# A minibinder for a DUF5063 protein, swap by swap

The target is a DUF5063 domain-containing protein from Bacteroidota, and the sequence used may cover just one domain.

Target sequence: MDQEEILDEAVYSPYALEFLAIAQKFCLFIEEVHKHKKKEIYNSLHKALPLLYVKGSLLPDVYVEDFGMNEKYVTVENWQDVFNELRQIFGIDDEYWFIENDNPLNDLVKGSISDNLTDIYQDMKDFVILYQKPIRDAKKIAVWEIKELFMSHWGVRAVNLLKVIHYKLYSEKIGRDLNYSGD

Starting 72-residue binder: MSLEDLLERLASAISSDASDERFQELMRAFREQLRRYSSSGSSSSESSEEMKELYRGYLALYKRYWRYRRRQ

The two are predicted to dock like this:
Amino acid sequence: MDQEEILDEAVYSPYALEFLAIAQKFCLFIEEVHKHKKKEIYNSLHKALPLLYVKGSLLPDVYVEDFGMNEKYVTVENWQDVFNELRQIFGIDDEYWFIENDNPLNDLVKGSISDNLTDIYQDMKDFVILYQKPIRDAKKIAVWEIKELFMSHWGVRAVNLLKVIHYKLYSEKIGRDLNYSGD
Amino acid sequence: MSLEDLLERLASAISSDASDERFQELMRAFREQLRRYSSSGSSSSESSEEMKELYRGYLALYKRYWRYRRRQ
């Protein structure tokens, strides 16, 4: 079996299938997010985002013959609807400030939980819909693309969100440690 | 029209605040041109790497379009 044949079959590997399952569950959770309270959402994402990240880091290389099989599912209207719903739920928690790098002259950068989360949802939903088509070339580009987007787009967004959500969940515990430790 | 020309038009459409309809039209044209390249049977490793880089450029412009739209 040559390298191109091995890469042809990688799209059906356990790593790709495990990622698909986790991506599907993530998309469903976001689509049903109105059924949950804010704290339940933080707790669920606190577990789901690291799992998605780890499985993303394990995605296989795939050989793509036909980049034209790259249909996108999420529309501008759909993205905005998901974003608006999430922004309503998070309310004043939604926006946060951070310094993007070590340079002390850099301005503070404003981030948004709903913005980052909707961007991750967009990537996951487009992947799930494309991968589930009964067309091998569509599955190949789906896996190739979601791995590219892990590196360039949704991976760092997952990391950024995890830090923010951790603080939302555990701010009182962090404060107790600082107060009792005397630091 | 080449894939490179279409990428330049996509970038210009973002910079000039073109309509969503114009951007969707350019994205459709890019996808159609991708299919033509695939059906032509070109399979050299150089051609494959060039196609990957062009597609990465498309992904970047696609994401930039979304970042632009959500600021509106």
């Amino acid at each position: 079996m040559d390298q191109e044949e091995i890469l042809d079959e990688a799209v059906y590997s356990p790593y790709a299938l495990e990622f698909l399952a986790i991506a599907q569950k993530f998309c469903l959770f976001i689509e049903e997010v109105h059924k949950h309270k804010k704290k339940e959402i933080y707790n669920s994402l606190h577990k789901a985002l690291p799992l998605l990240y780890v499985k993303g880091s394990l995605l296989p290389d795939v050989y793509v013959e036909d980049f034209g099989m790259n249909e996108k599912y999420v529309t501008v209207e759909n993205w905005q609807d998901v974003f608006n719903e999430l922004r309503q739920i998070f309310g004043i928690d939604d926006e946060y400030w951070f310094i993007e790098n070590d340079n002390p002259l850099n301005d503070l950068v404003k981030g948004s939980i709903s913005d980052n989360l909707t961007d991750i949802y967009q990537d996951m939903k487009d992947f799930v819909i494309l991968y589930q088509k009964p067309i091998r070339d569509a599955k190949k580009i789906a896996v190739w693309e979601i791995k590219e987007l892990f590196m360039s787009h949704w991976g760092v967004r997952a990391v950024n969100l995890l830090k923010v959500i951790h603080y939302k969940l555990y701010s009182e515990k962090i404060g107790r440690d600082l107060n009792y430790s005397g630091d | 029209m080449s894939l490179e020309d279409l990428l330049e038009r996509l970038a210009s459409a973002i910079s000039s605040d073109a309509s969503d309809e114009r951007f969707q039209e350019l994205m459709r044209a890019f996808r159609e041109q991708l299919r033509r390249y695939s059906s032509s049977g070109s399979s050299s490793s150089e051609s494959s790497e060039e196609m990957k880089e062009l597609y990465r450029g498309y992904l970047a412009l696609y994401k930039r379009y979304w970042r632009y739209r959500r600021r509106q």

The target's site combined a loop running from Tyr63 to Thr75 with neighboring helices. It offered nonpolar surfaces at Phe67, Val76, Trp79 and Trp144, among acidic residues such as Asp66, Asp123, Glu145 and Glu148. The binder approached with its second and third helices.

All structures and effects here were computed, and none was confirmed by experiment. Each mutant was built on, and compared with, the best design to that point, called the current lead. Swaps always refer to the binder.

## 1. R31A+Y55K+K63H

This combination was computed to be unfavorable. In helix 3, Lys55 formed a salt bridge with target Glu145 and hydrogen bonds to the loop backbone, but lost tyrosine's contact with target Ile141. His63 reduced a salt bridge with target Asp123 to a hydrogen bond, while Ala31 still touched target Asn70. Losing the aromatic ring may have hurt, though no swap was isolated.

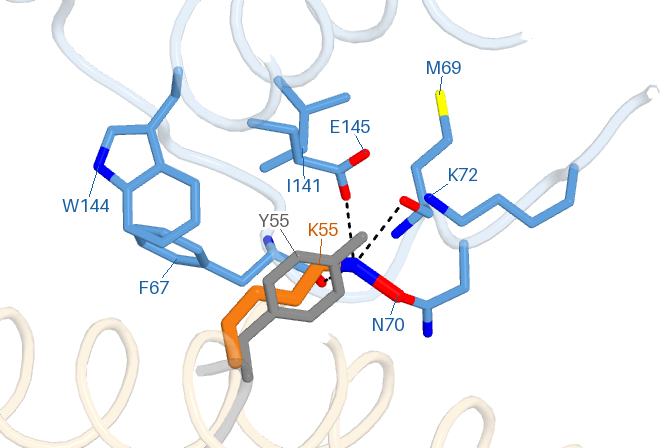
Y55K (old side chain gray, new orange) among target residues in blue, including Phe67, Ile141, Trp144 and Glu145. Throughout, dashed lines are the polar contacts of just the one model drawn; the text counts only contacts that most of the models share.

## 2. E8R

E8R left predicted affinity about the same. Neither side chain at this helix 1 position made lasting contact with the target, which probably explains why reversing the charge mattered so little.

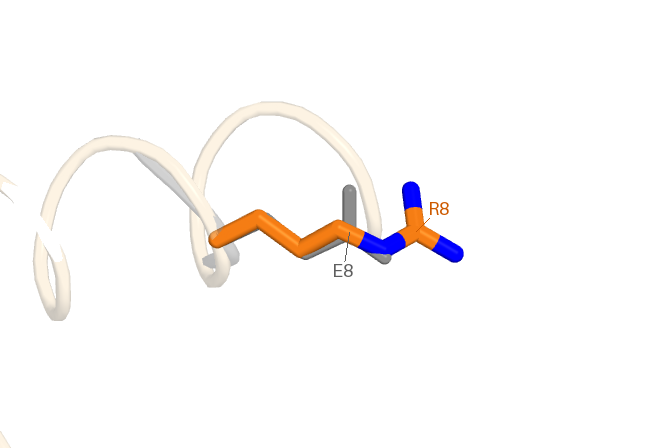
E8R, with no target residue near enough to draw.

## 3. L34H

L34H was predicted to impair binding. In helix 2, histidine lay against target Phe67 as leucine had, but binder Met51 lost its contact with that ring, and binder Arg31 and Tyr55 lost those with target Asn70 and Ile141, respectively. A polar ring seemed a poor fit for this nonpolar cluster.

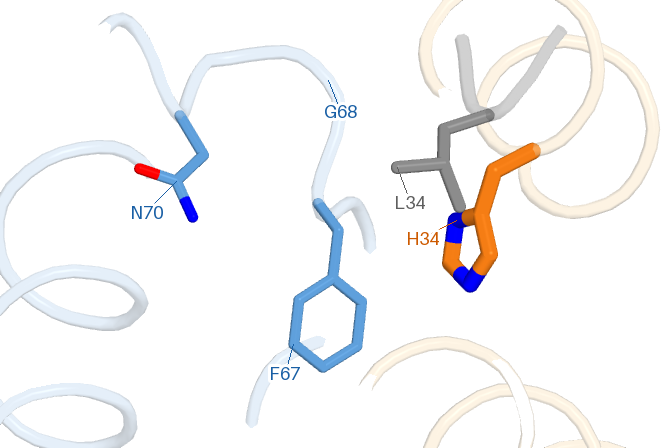
L34H beside target Phe67, Gly68 and Asn70.

## 4. R56Y+L59M+Y65W

With these helix 3 swaps, predicted affinity fell. Tyr56 offered target Glu148 a hydrogen bond in place of arginine's salt bridge. Met59 spread from target Glu145 onto Trp144 and Leu149, and Trp65 reached target Val76. The added contacts may not have repaid the lost charge pair, but the swaps could not be judged separately.

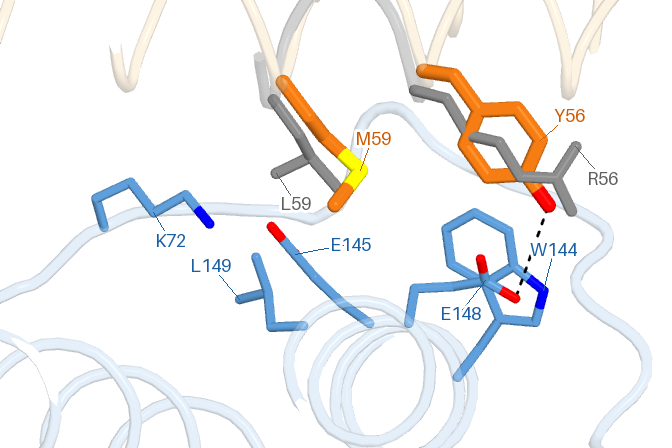
L59M and R56Y near target Trp144, Glu145, Glu148 and Leu149.

## 5. R35H

The calculation favored R35H, which became the current lead. In helix 2, arginine had touched target Gly68 and hydrogen-bonded to its backbone. Histidine kept both interactions, added a hydrogen bond to target Asp66, and nestled against Asp66 and Met69. Binder Leu34 also reached target Gly68, and binder Arg69 reached target Val76. The compact polar ring apparently matched the loop better.

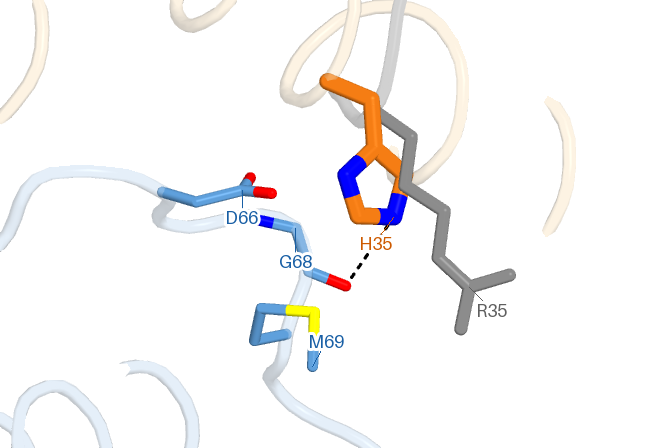
R35H with target Asp66, Gly68 and Met69.

## 6. H35L

Predicted affinity fell with H35L. Leucine, whose side chain cannot hydrogen-bond, retained only a contact with target Gly68, and binder Tyr55 loosened from target Ile141 and Glu145. This suggested that histidine's polar groups mattered as well as its size.

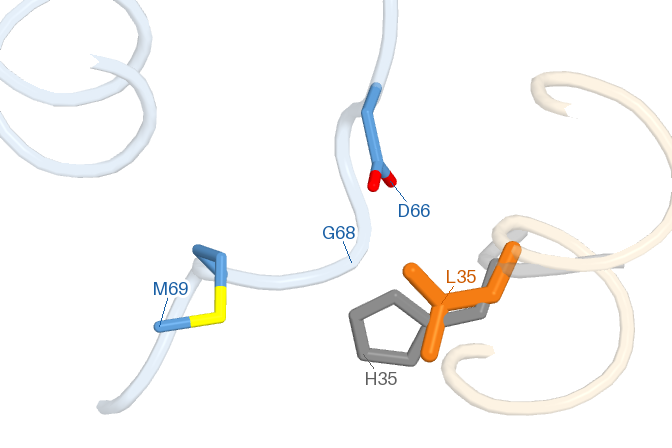
H35L against target Asp66, Gly68 and Met69.

## 7. L59N

L59N was disfavored by the calculation. In helix 3, leucine had rested against target Glu145, whereas asparagine hydrogen-bonded to target Glu145 and Lys72. Binder Arg67 also gained a salt bridge to target Asp119. Polar groups must shed water to pair up, so the new bonds may have been worth less than leucine's nonpolar cover.

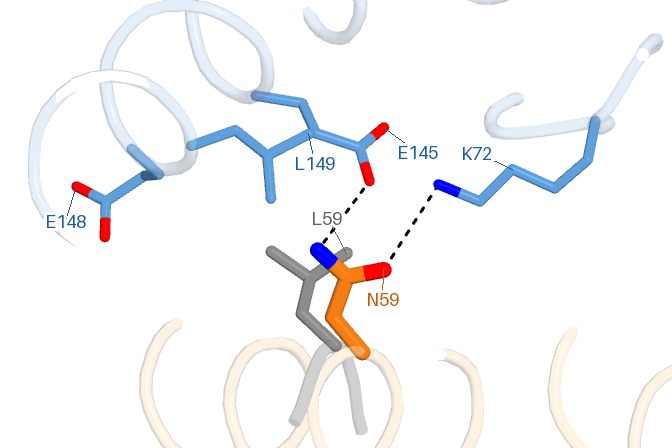
L59N among target Lys72, Glu145, Glu148 and Leu149.

## 8. M51L+W66F

This pair was predicted to improve binding and became the current lead. Both helix 3 positions kept their partners: Leu51 met target Phe67, and binder Phe66 covered target Val74, Thr75, Val76, Trp79 and Gln122. The contacts did not explain the gain or show which swap supplied it.

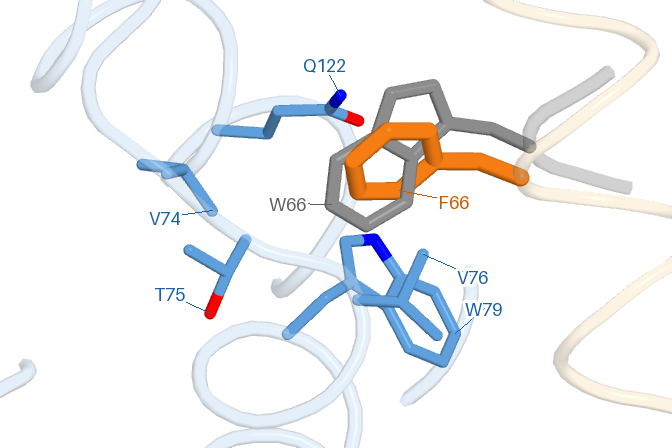
W66F facing target Val74, Thr75, Val76, Trp79 and Gln122.

## 9. R69V

The calculation was essentially indifferent to R69V, so the lead stayed. Near the end of helix 3, valine touched target Val76 just as arginine had, although binder Phe66 lost target Val74. Arginine's charge appeared dispensable here.

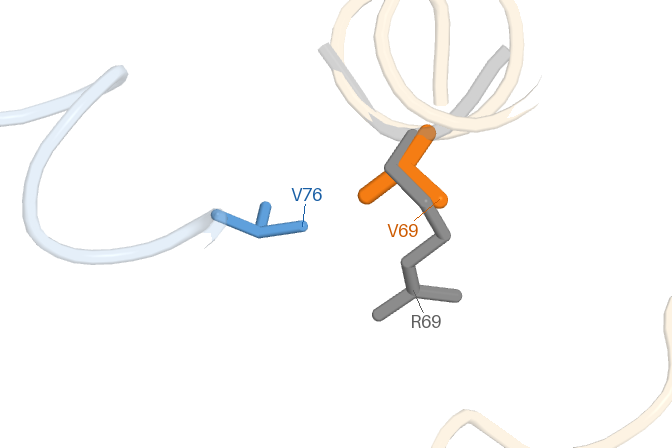
R69V next to target Val76.

## 10. R56W+Y58A+F66I

These swaps were computed to be strongly unfavorable. Trp56 gave up the salt bridge to target Glu148, and Ala58 lost tyrosine's faint contact with target Asn70. Ile66 retained target Val76 and Trp79 but not Val74, Thr75 or Gln122, suggesting that a branched chain covered this patch less well than a ring. New salt bridges from binder Arg67 did not rescue the mutant.

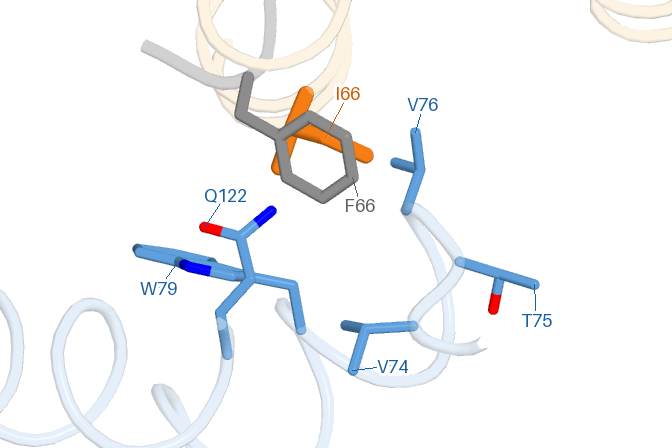
F66I with target Val74, Thr75, Val76, Trp79 and Gln122.

## 11. R56W

R56W alone was predicted to impair binding. Tryptophan lay against target Trp144 and Glu148 but could not replace arginine's salt bridge to Glu148, the likely cost. The drop was smaller than in mutant 10, implying that Y58A, F66I or both had added to that loss.

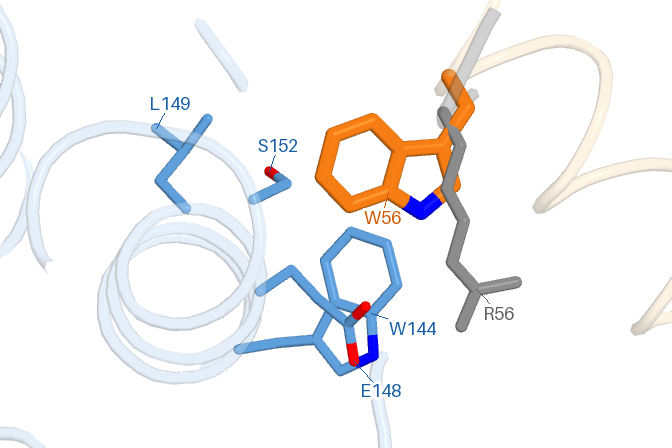
R56W near target Trp144, Glu148, Leu149 and Ser152.

## 12. L34F+Y62A

Predicted affinity fell sharply with this pair. In helix 3, Ala62 lost tyrosine's contact with target Lys72 and its hydrogen bond to the target Val74 backbone. Phe34 kept target Phe67 but not Gly68, and binder Ser38 and Leu51 lost contacts with the loop. Removing the tyrosine, crowding the loop, or both could have been responsible.

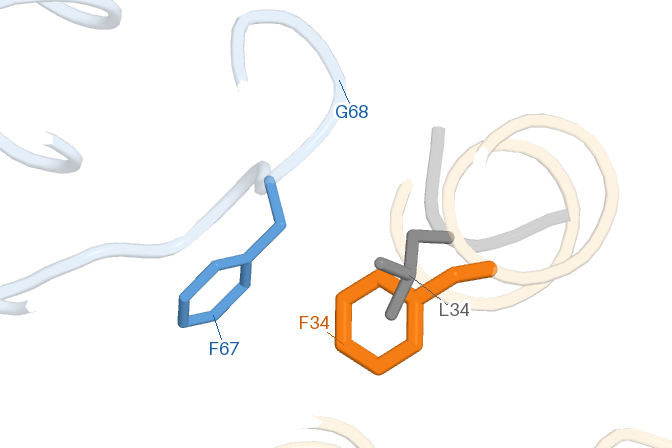
L34F beside target Phe67 and Gly68.

## 13. S38E+R56Y

The calculation strongly disfavored this mutant. In helix 2, serine had hydrogen-bonded to the target Glu65 backbone. Glutamate bonded to the backbone of target Phe67 and Gly68 instead, but brought negative charge close to target Asp66. Tyr56 again lacked the salt bridge to target Glu148. Both electrostatic changes plausibly contributed.

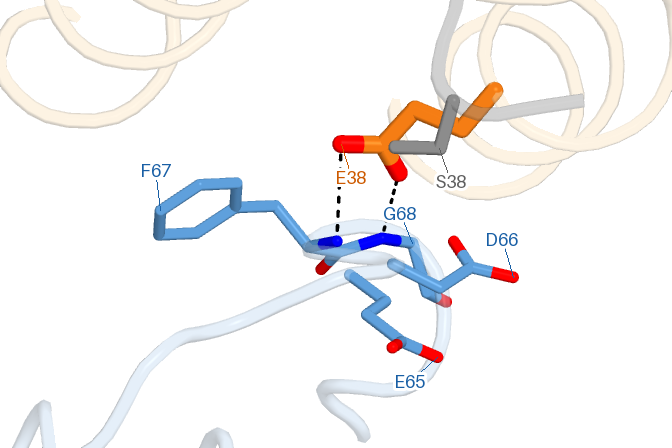
S38E alongside target Glu65, Asp66, Phe67 and Gly68.

## 14. R31G+S48R+K63H

Predicted affinity rose, making this mutant the current lead. In helix 3, Arg48 reached target Tyr63 and hydrogen-bonded to the target Val64 backbone, where serine had made no lasting contact. Gly31 only grazed the loop, while binder Met27 gained a backbone hydrogen bond to target Asn70. His63 exchanged the salt bridge to target Asp123 for a hydrogen bond and stayed against target Leu149 and His153.

Arg48's reach was a plausible benefit, but no swap was tested alone. K63H had also appeared in the unfavorable first mutant, showing how little a combination says about one member.

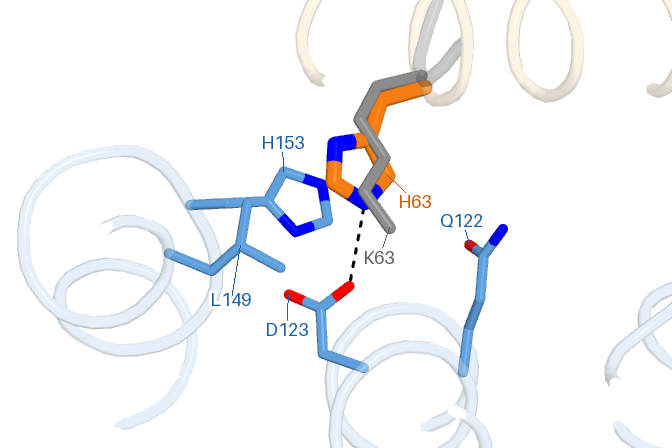
K63H among target Gln122, Asp123, Leu149 and His153.

## 15. L34M

L34M was computed to be roughly neutral and was not kept. Methionine preserved leucine's contact with target Phe67. Unlike histidine, it is flexible and nonpolar, which probably let it fill the same role.

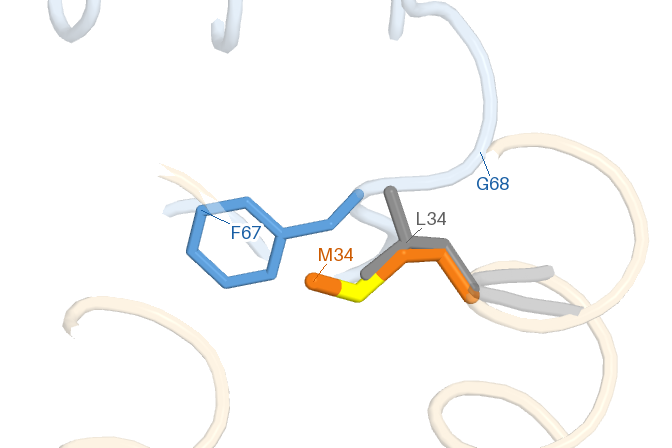
L34M with target Phe67 and Gly68.

## 16. Y65F+R69A

Predicted affinity hardly moved with this pair, and the lead stayed. Both helix 3 positions still touched target Val76, suggesting that this contact needed neither tyrosine's hydroxyl nor arginine's long, charged side chain.

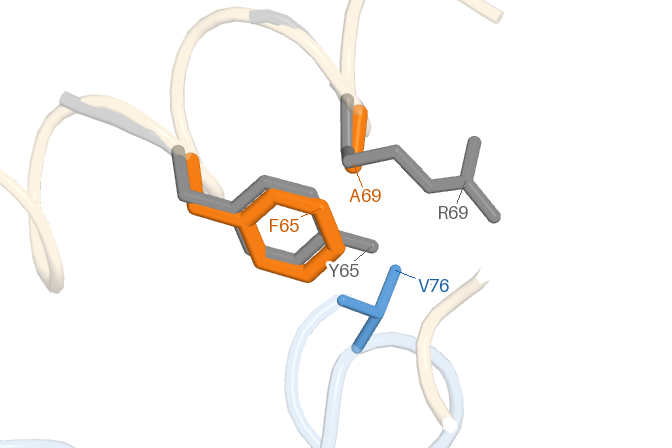
R69A and Y65F around target Val76.

## 17. R9A+A11E+L34M

The calculation neither favored nor disfavored this combination, so it was set aside. Positions 9 and 11 in helix 1 stayed clear of the target, and Met34 again met target Phe67. The result agreed with L34M alone.

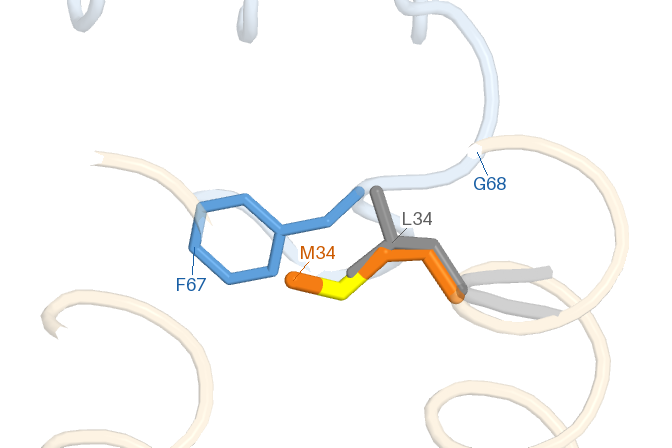
L34M near target Phe67 and Gly68.

## 18. Q24S

Q24S made no appreciable difference to predicted binding and was not adopted. In helix 2, glutamine had only brushed target Thr75, and serine fell short of it. Binder Met27 and Tyr58 lost hydrogen bonds to target Asn70, while binder Arg48 gained one to target Tyr63, with little apparent net effect.

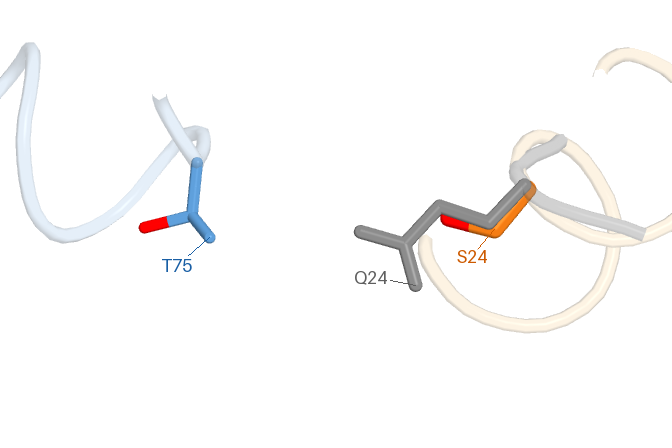
Q24S near target Thr75.

## The final design

The best design was mutant 14, carrying R31G+R35H+S48R+M51L+K63H+W66F. It was predicted to bind far better than the start, with a confidently modelled interface.

Final sequence: MSLEDLLERLASAISSDASDERFQELMRAFGEQLHRYSSSGSSSSESREELKELYRGYLALYHRYFRYRRRQ

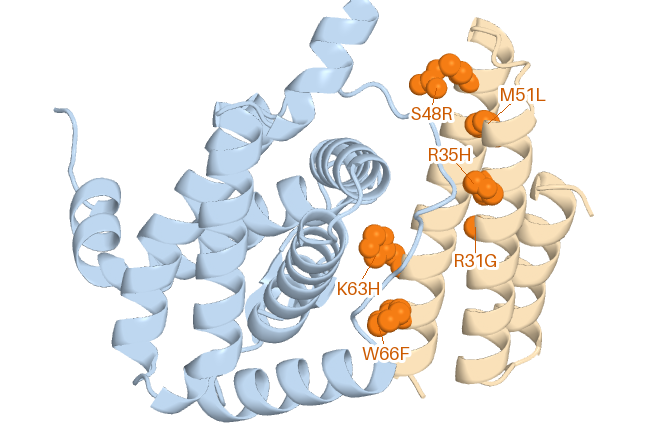
The final complex, with the target pale blue, the binder pale orange and the side chains changed from the start as orange spheres.

## What this target wants

The predictions favored nonpolar cover for target Phe67, supplied by leucine or methionine at binder position 34, along with Leu51 and Tyr55. They also favored leucine over asparagine at 59, against target Glu145 and Leu149. An aromatic ring at 66 spanned the patch around target Val76 and Trp79, with phenylalanine in the best design. Binder Tyr55 and Tyr62 made broad contacts and hydrogen bonds, and their replacements fared poorly, though only combinations were tested.

Among polar contacts, the clearest predicted preferences were histidine at 35, bonding to target Asp66, and arginine at 56, pairing with target Glu148. The best design also used binder Ser38 and Arg48 along the loop backbone, His63 at target Asp123, and Arg70 at target Asp115 and Asp119, although their individual worth was not established.

The predictions argued against histidine at 34, leucine at 35, asparagine at 59 and tryptophan at 56. Less directly, they discouraged an acid at 38, beside target Asp66, and a nonaromatic residue at 66. The swaps tried in helix 1 and at positions 24 and 69 left predicted binding much the same.